# Fitting a minibinder to a bacterial helix-turn-helix regulator

How can a binder cover oily side chains without stranding the charges beside them? This site on a bacterial helix-turn-helix transcriptional regulator mixes leucine, methionine, valine and tryptophan with acidic residues and exposed backbone. Burying the former is generally rewarding, while the latter need partners to replace lost water.

Target sequence: MASEKDAHIGRRLLQARVSKGLSQDDLGSMVGVSFQQIQKYEKGLNRIGSGRLWDLSVALGVPIAYFFEGLADRGKTATSASELADTRVTHSMVEVARAFGAIEDTNVKSSFLRLLKATSGKV

Starting 65-residue minibinder: SKYAEILRRLLEEAVKSPESNYEFYKMLMKSEEFKEISKELGISLRSLVLIMIALYNEIKERQSQ

The two are predicted to dock like this:
């Protein structure tokens, strides 16, 4: 059952997609789902699993924390702007690790690690 | 390995001539090199391409700081 959090995430998804000039079909193609599924996500009608959310964040070029901004921050405090940015970065790293761990295909996980090792040693 | 060199070359080219993530996705999905890597690693082409886009995003983010 969709929640208010799902509705918020869906609105952020819509905003990012439109800002990047992508159709629902374009975005769905990138992450391997139908445009109807993207539409349901954007309306908050379906939950977005953590792995799928990671794929969407990658496709859209936004940090995964982008989808959650505004949920925990019920009001801004100018004195906490720096702390909020740090919290957002830390939360993004945790969400990336969580999404990586949610990848069910062990080969995808291993390939990602091999890719990171191979590229980091040659820069 | 040869895969690392191919992947680094493609990332370096993308950074020098920035494209939208969607255009980069489309380019990589058509790449015969990526299709070969996908088969060798046993992962879907789409998954490999998304990993590349994740690395591309990371590089772009670091350059903007």
């Amino acid at each position: 059952m969709a929640s208010e959090k799902d509705a918020h995430i869906g609105r952020r998804l819509l905003q990012a997609r439109v800002s990047k000039g992508l159709s629902q079909d374009d975005l769905g193609s990138m992450v391997g789902v139908s445009f109807q599924q993207i539409q349901k996500y954007e309306k908050g009608l379906n939950r977005i699993g953590s792995g799928r959310l990671w794929d969407l964040s990658v496709a859209l070029g936004v940090p995964i924390a982008y989808f959650f901004e505004g949920l925990a921050d019920r009001g801004k405090t100018a004195t906490s702007a720096s702390e909020l940015a740090d919290t957002r970065v830390t939360h993004s790293m945790v969400e990336v690790a969580r999404a990586f761990g949610a990848i069910e295909d062990t080969n995808v996980k291993s390939s990602f690690l091999r890719l990171l090792k191979a590229t980091s040693g040659k820069v | 390995s040869k895969y690392a060199e191919i992947l680094r070359r493609l990332l370096e080219e993308a950074v020098k001539s920035p494209e939208s993530n969607y255009e980069f996705y489309k380019m990589l999905m058509k790449s015969e090199e990526f299709k070969e890597i996908s088969k060798e690693l046993g992962i879907s082409l789409r998954s490999l391409v998304l990993i590349m886009i994740a690395l591309y995003n990371e590089i772009k983010e670091r350059q903007s700081q």

All structures and binding outcomes here are computer predictions rather than measurements. Each variant is built from and compared with the best design so far, called the reference.

Initially, the binder's helix 2 lies against target Leu22, Asp26, Ser29 and Met30, while its helix 4 covers Asp55 and Val58 and reaches Phe112 and Leu115. Binder Asn21, Tyr25, Arg46 and Asn57 hydrogen-bond to the target's backbone.

## Helices 2 and 4 and their surroundings

How do Tyr22 to Phe, Tyr25 to Phe and Ile51 to Tyr affect the binder? Tyr22 lies against target Leu22, Asp26 and Met30 and hydrogen-bonds to Asp26. Tyr25 touches Met30 and bonds to the Ser29 backbone, and Ile51 meets Phe112.

The variant probably about matches the reference, which stays. In a shifted pose, both phenylalanines keep their rings on the same patch without the hydrogen bonds, while Tyr51 only grazes target Trp54. The two hydroxyls appear dispensable, although opposing effects could cancel.

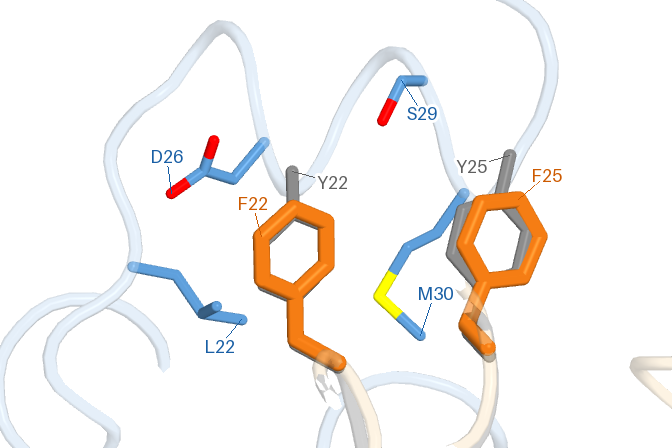
Tyr22 to Phe and Tyr25 to Phe near target Leu22, Asp26, Ser29 and Met30, with the old binder laid onto the new pose, old side chains gray, new ones orange and target residues blue. Each close-up shows one of several predicted models, with close polar atoms joined by dashes; some don't hold up in repeat predictions, and the text doesn't count them.

Do Arg8 to Asp and Leu50 to Ser bring a gain in affinity? Binder Arg8, in helix 1, has no steady target contact; Leu50, in helix 4, rests against target Asp55.

No, predicted affinity falls sharply, and the variant is dropped. No reliable pose emerges. Serine may leave a gap where leucine filled the interface, but the charge reversal could also contribute.

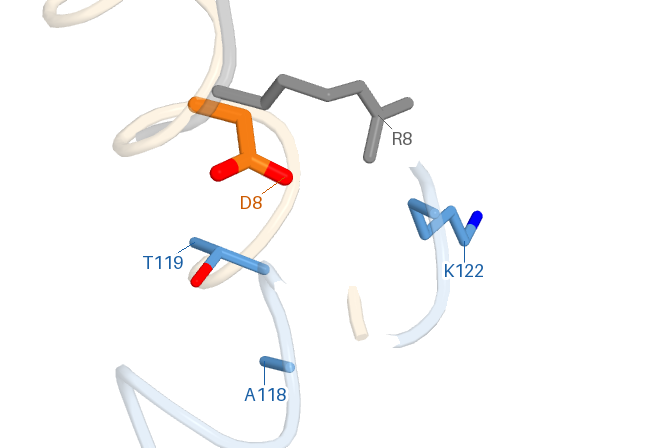
Arg8 to Asp with target Ala118, Thr119 and Lys122, the variant laid onto the earlier pose.

Could Tyr22 to Phe, Tyr25 to Phe and Ser47 to Arg weaken the interaction? The binder's tyrosines hold their original contacts around target Met30, and Ser47, in helix 4, has no regular partner.

That is unlikely: predicted binding strengthens greatly, and this becomes the reference. The pose shifts, the phenylalanines sit as they did before, and Arg47 forms a salt bridge with target Asp55. Since the same phenylalanines brought no gain alongside Tyr51, the new charge pair is the likeliest cause, though it is not tested alone.

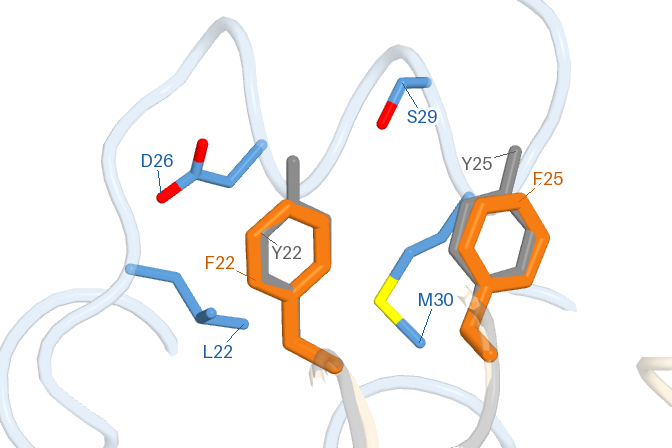
Tyr22 to Phe and Tyr25 to Phe beside target Leu22, Asp26, Ser29 and Met30, with the old binder laid onto the new pose.

## The rim and the helix 4 face

Does a variant with Glu19 to Met and Glu61 to Ala retain less affinity? Neither binder glutamate, one in a loop and one late in helix 4, touches the target consistently.

No, it is predicted to hold more, and both replacements are kept. Neither new residue gains a steady contact, so contacts do not explain the result. Shedding negative charge may help near an acidic site.

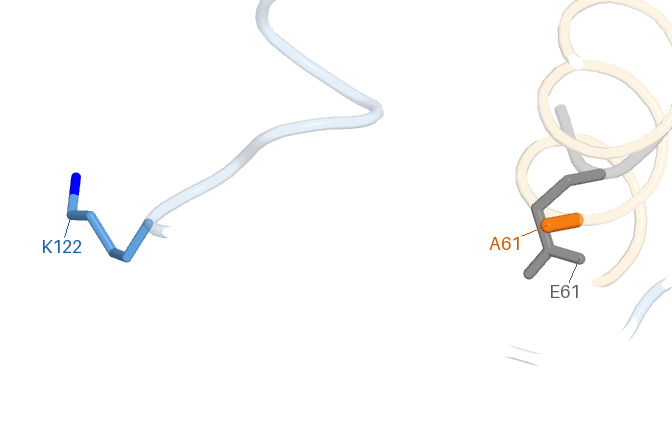
Glu61 to Ala, shown with target Lys122.

Do Leu7 to Trp and Ile53 to Ala make a stronger binder or a weaker one? Binder Leu7, in helix 1, has no steady target contact in this reference, while Ile53 sits against target Val58.

The prediction is a much weaker one, so the reference stands. The pose moves, Trp7 finds no lasting partner, and Ala53 hardly reaches Val58. Lost nonpolar contact is a plausible cause, as is a bulky tryptophan disturbing the binder's own helices.

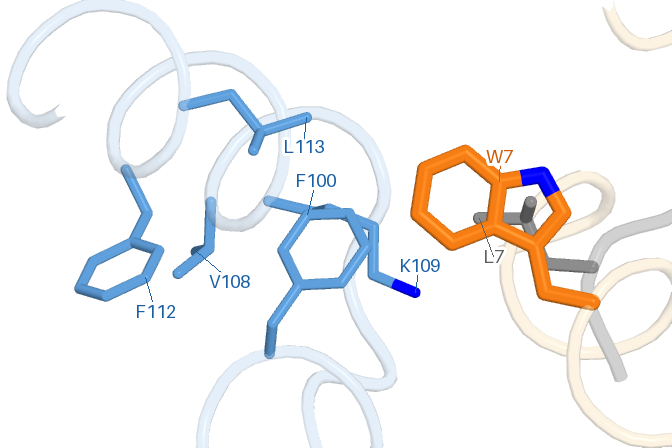
Leu7 to Trp with target Phe100, Val108, Lys109, Phe112 and Leu113.

Are Arg47 to Met and Arg62 to Lys favourable for binding? In this reference, binder Arg47 pairs with target Asp55 and Glu95 and touches Ser92. Arg62, at the end of helix 4, brushes target Arg114.

No, they are predicted to be strongly unfavourable and are discarded. In a shifted pose, Met47 only skims Asp55 and Lys62 has no steady contact. Methionine offers length without charge, so the missing salt bridges probably matter more than the conservative change at 62.

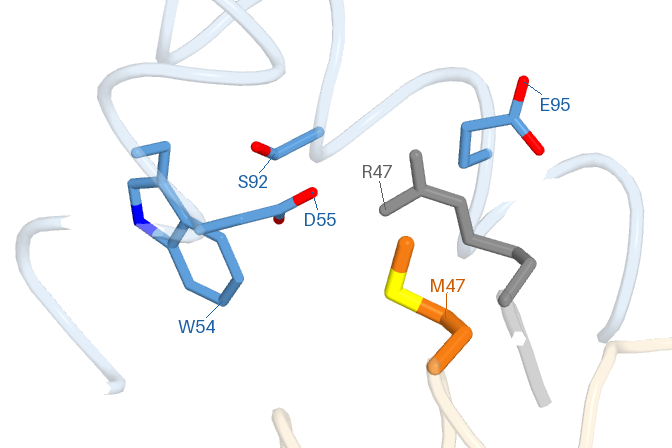
Arg47 to Met with target Trp54, Asp55, Ser92 and Glu95.

What do Ser1 to Glu and Ile51 to Lys do? The binder's terminal Ser1 lightly touches target Asp105, and Ile51 now leans on Val96.

The variant probably underperforms the reference and is set aside. It adopts a different pose, with Glu1 free of steady contacts and Lys51 just grazing target Glu95 and Val96. Lysine gains no salt bridge to repay the lost nonpolar contact, which may explain the decline.

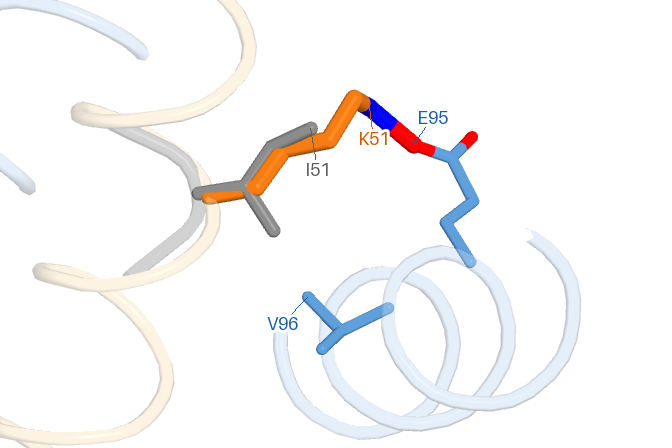
Ile51 to Lys near target Glu95 and Val96, with the old binder laid onto the new pose.

## The Met30 patch and the surface around Asp55

Do Ser1 to Lys, Phe22 to Met and Arg47 to Asn raise affinity? Binder Ser1 brushes target Asp105, Phe22 covers Leu22, Asp26 and Met30, and Arg47 bridges to Asp55 and Glu95.

No, computed affinity drops steeply, and none is kept. The pose shifts, Lys1 grazes target Asn107, and binder Tyr3 gains contact with Val108. Met22 keeps the ring's partners, whereas the short, neutral Asn47 has no steady ones, making position 47 the main suspect.

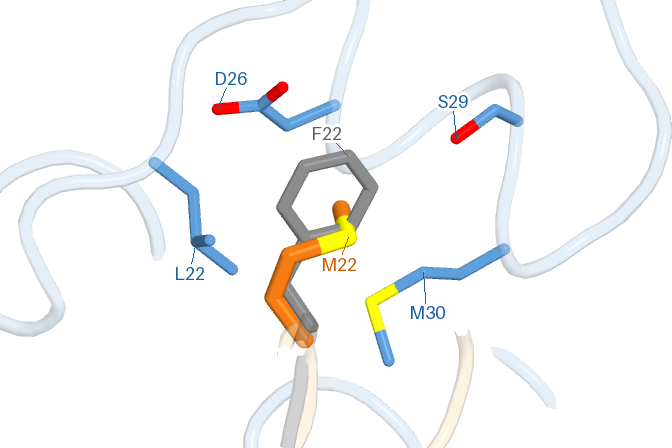
Phe22 to Met beside target Leu22, Asp26, Ser29 and Met30, with the old binder laid onto the new pose.

Could Phe22 to Met with Arg47 to Phe weaken the interaction? These replace the same binder ring on target Met30 and the same partner of Asp55 and Glu95.

Yes, they likely weaken it greatly, and the reference is unchanged. Met22 again preserves its contacts, but Phe47 only brushes target Trp54. As the pose shifts, binder Leu50 gains Val58 and Leu55 trades Phe112 for Met93. A ring seems a poor substitute for the charge, although Met22 may share the cost.

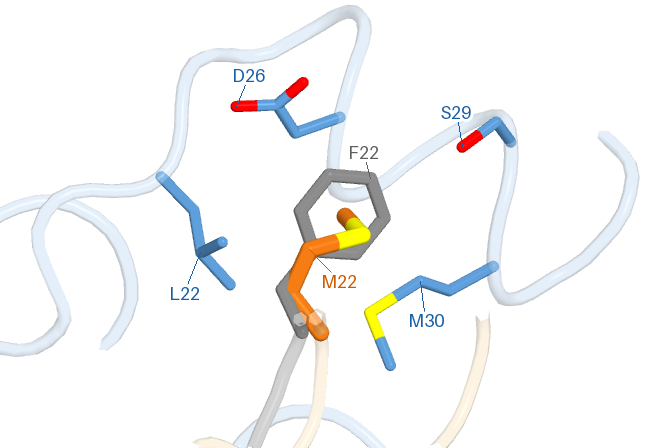
Phe22 to Met with target Leu22, Asp26, Ser29 and Met30.

Does the variant with Pro18 to Lys and Ile51 to Tyr retain less affinity? Binder Pro18 sits in a loop with no regular target contact, and Ile51 rests on target Val96.

No, it is expected to hold more and becomes the reference. The pose shifts and Tyr51 settles against target Trp54, while binder Leu55 loses Phe112 and Lys18 makes no steady contact. Aromatic contact may supply the gain. Tyr51 only grazed Trp54 in the earlier, neutral variant, so any benefit may depend on the pose, and Lys18 could contribute too.

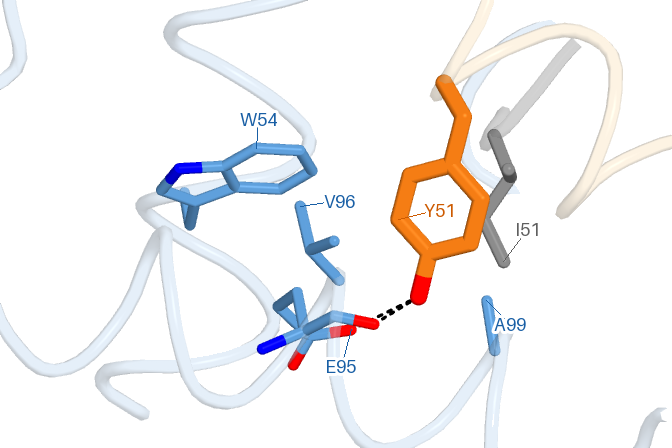
Ile51 to Tyr with target Trp54, Glu95, Val96 and Ala99.

## Helix 4 and the backbone contacts

Do Arg8 to Trp, Arg47 to Asn and Leu55 to Tyr give a stronger binder or a weaker one? Binder Arg8 has no steady partner, Arg47 pairs with target Asp55, and Leu55 touches Leu116.

A weaker one is predicted, and it is not kept. In a shifted pose, Trp8 meets target Thr119 and Lys122, and Tyr55 hydrogen-bonds to the backbone of Thr119 and Ser120. However, Asn47 makes no salt bridge and Tyr51 leaves Trp54. The new contacts apparently fail to make up for those losses.

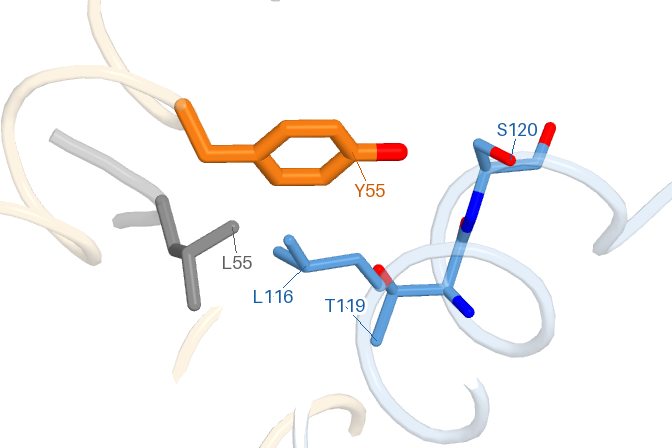
Leu55 to Tyr with target Leu116, Thr119 and Ser120.

Would Asn57 to Asp and Arg62 to Asp be favourable? Binder Asn57 hydrogen-bonds to the backbone of target Val58, while Arg62 now has no steady contact.

No, the pair is modelled as unfavourable and is dropped. The pose shifts, Asp62 forms a salt bridge with target Arg114, and binder Leu55 regains Phe112. Yet Asp57 merely skims Ser57, Val58 and Gly61. Aspartate cannot donate a hydrogen bond as asparagine's amide does, which may outweigh the new bridge.

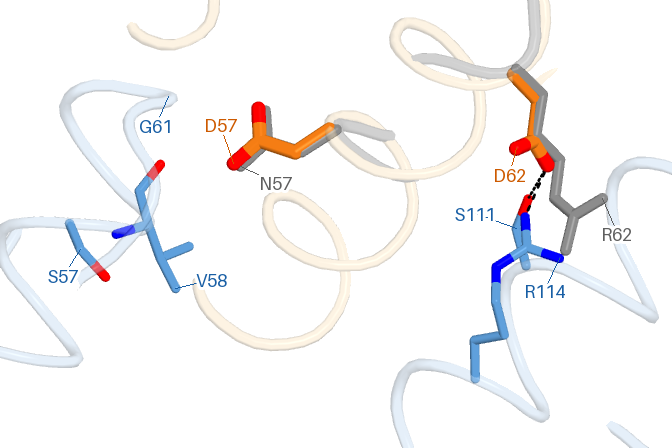
Arg62 to Asp and Asn57 to Asp near target Ser57, Val58, Gly61, Ser111 and Arg114, with the old binder laid onto the new pose.

How does the binder fare with Asn21 to Pro, Ile43 to Phe and Leu50 to Val? Asn21 bonds to the backbone of target Val58 and Ala59, the loop residue Ile43 now lacks a steady partner, and Leu50 lies against Asp55.

It probably falls far below the reference, which stays. No dependable pose is found. Proline cannot donate those hydrogen bonds, and valine is shorter than leucine and less suited to helices, so either could be responsible.

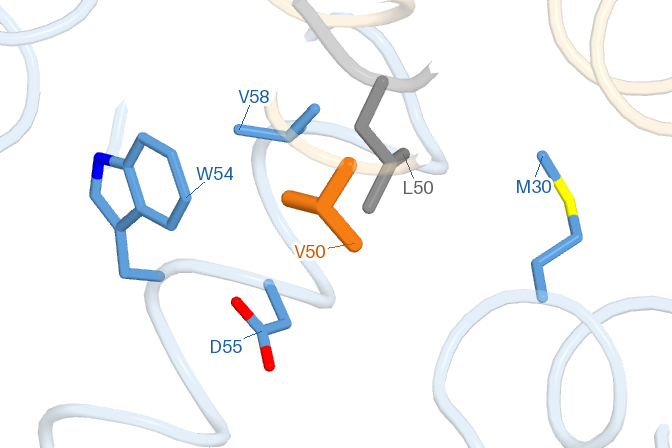
Leu50 to Val with target Met30, Trp54, Asp55 and Val58.

## Helix packing and the Ser29 region

Do Leu11 to Ala, Arg47 to Gln and Ile53 to Val improve affinity? Binder Leu11, in helix 1, has no steady target contact, Arg47 pairs with target Asp55, and Ile53 touches Val58.

No, predicted affinity is much lower, and the variant is discarded. Val53 keeps Val58 and Ala11 gains nothing, while Gln47 scarcely touches Asp55. In the shifted pose, binder Leu50 gains Val58 and Ala59, but Arg46 loses its bond to Ser29. Polarity without charge seems insufficient at 47, though Ala11 may also loosen the fold.

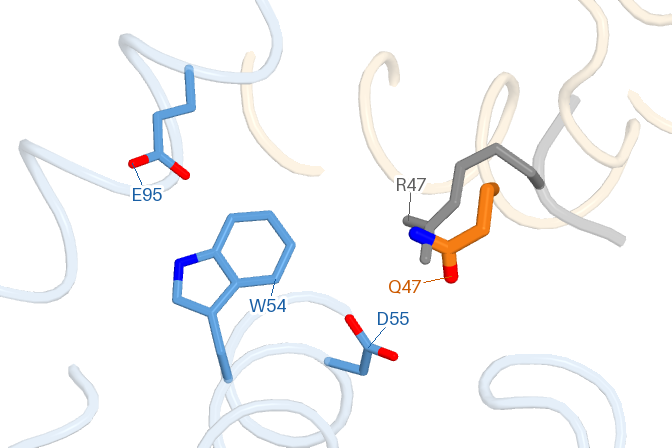
Arg47 to Gln with target Trp54, Asp55 and Glu95.

Could Leu11 to Ala, Phe25 to Thr and Leu41 to Gln weaken the interaction? Binder Phe25 covers target Ser29 and Met30; neither Leu11 nor Leu41, in helix 3, contacts the target steadily.

Yes, they likely weaken it, and none carries forward. The pose shifts, Gln41 bonds to the target's Asp105 backbone and touches Val108, and binder Leu50 gains Val58. Thr25 keeps only Met30, and Ala11 still has no partner. The smaller cover at 25, or poorer internal packing without the leucines, may be the cause.

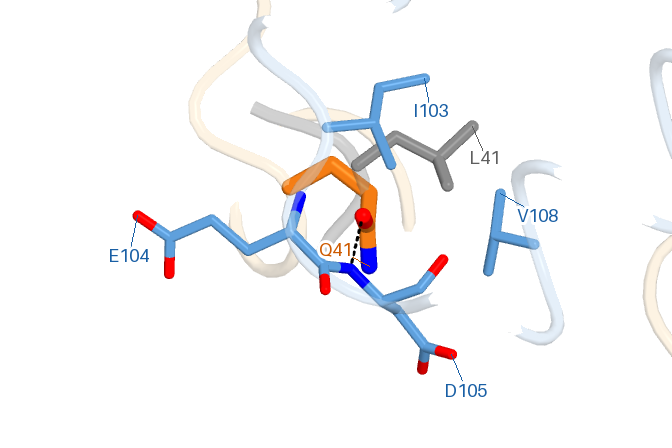
Leu41 to Gln with target Ile103, Glu104, Asp105 and Val108.

Does a variant with Ala4 to Val, Arg46 to Met and Arg47 to Met retain less affinity? Binder Ala4, in helix 1, has no regular contact. Arg46 bonds to the target's Ser29 backbone and lies along Met30, Val31 and Gly32, and Arg47 pairs with Asp55.

Yes, it is predicted to retain far less and is dropped. The variant has no trustworthy pose. Methionine side chains can supply neither the hydrogen bond nor the salt bridge, which probably removes two neighbouring anchors at once.

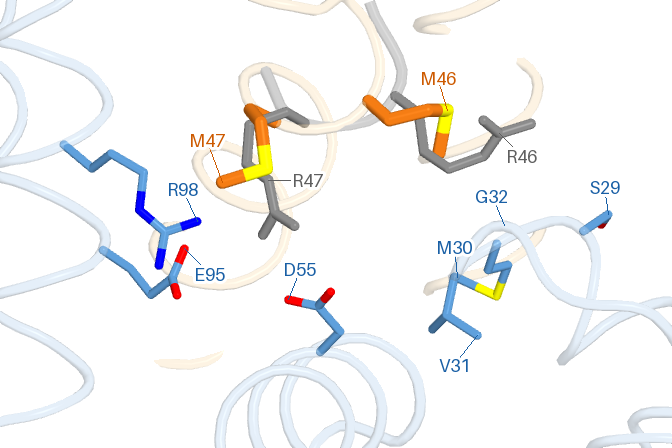
Arg46 to Met and Arg47 to Met with target Ser29, Met30, Val31, Gly32, Asp55, Glu95 and Arg98, the variant laid onto the earlier pose.

## The whole interface

Which design comes out best? It carries Pro18 to Lys, Glu19 to Met, Tyr22 to Phe, Tyr25 to Phe, Ser47 to Arg, Ile51 to Tyr and Glu61 to Ala. It is predicted to bind far better than the starting design, with a confidently modelled interface.

Final sequence: SKYAEILRRLLEEAVKSKMSNFEFFKMLMKSEEFKEISKELGISLRRLVLYMIALYNEIKARQSQ

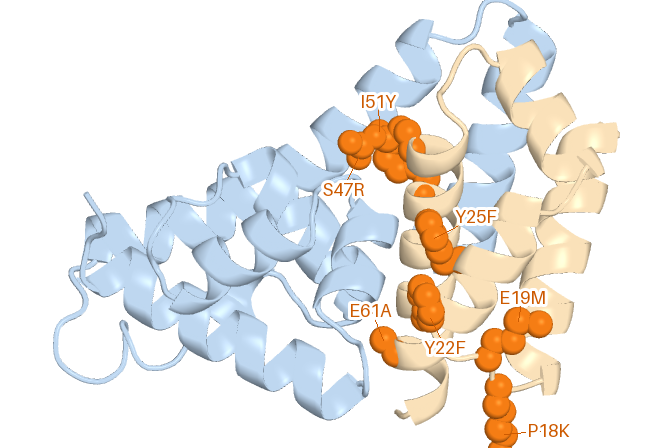
The final complex, with the target pale blue, the binder pale orange and side chains that differ from the start as orange spheres.

What does this target want from a binder? The predictions most consistently favor arginine at binder position 47, facing target Asp55. Every variant that replaces it fares worse, although each carries other replacements too.

They also favor nonpolar cover around that charge pair: binder Phe22 and Phe25 over target Met30, Leu50 against Asp55, Tyr51 on Trp54, and Ile53 and Ala54 on Val58. Binder Leu7 and Leu55 extend the cover to target Leu115 and Leu116. Hydrogen-bond donors complete the interface, with binder Asn21 and Asn57 at the target backbone around Val58, and Arg46 at Ser29.

The predictions argue against neutralising position 47, removing those donors, shrinking the side chains at 25, 50 or 53, or placing lysine at 51, though all these lessons come from combined replacements. New contacts at the rim do not appear to compensate for losses at the centre.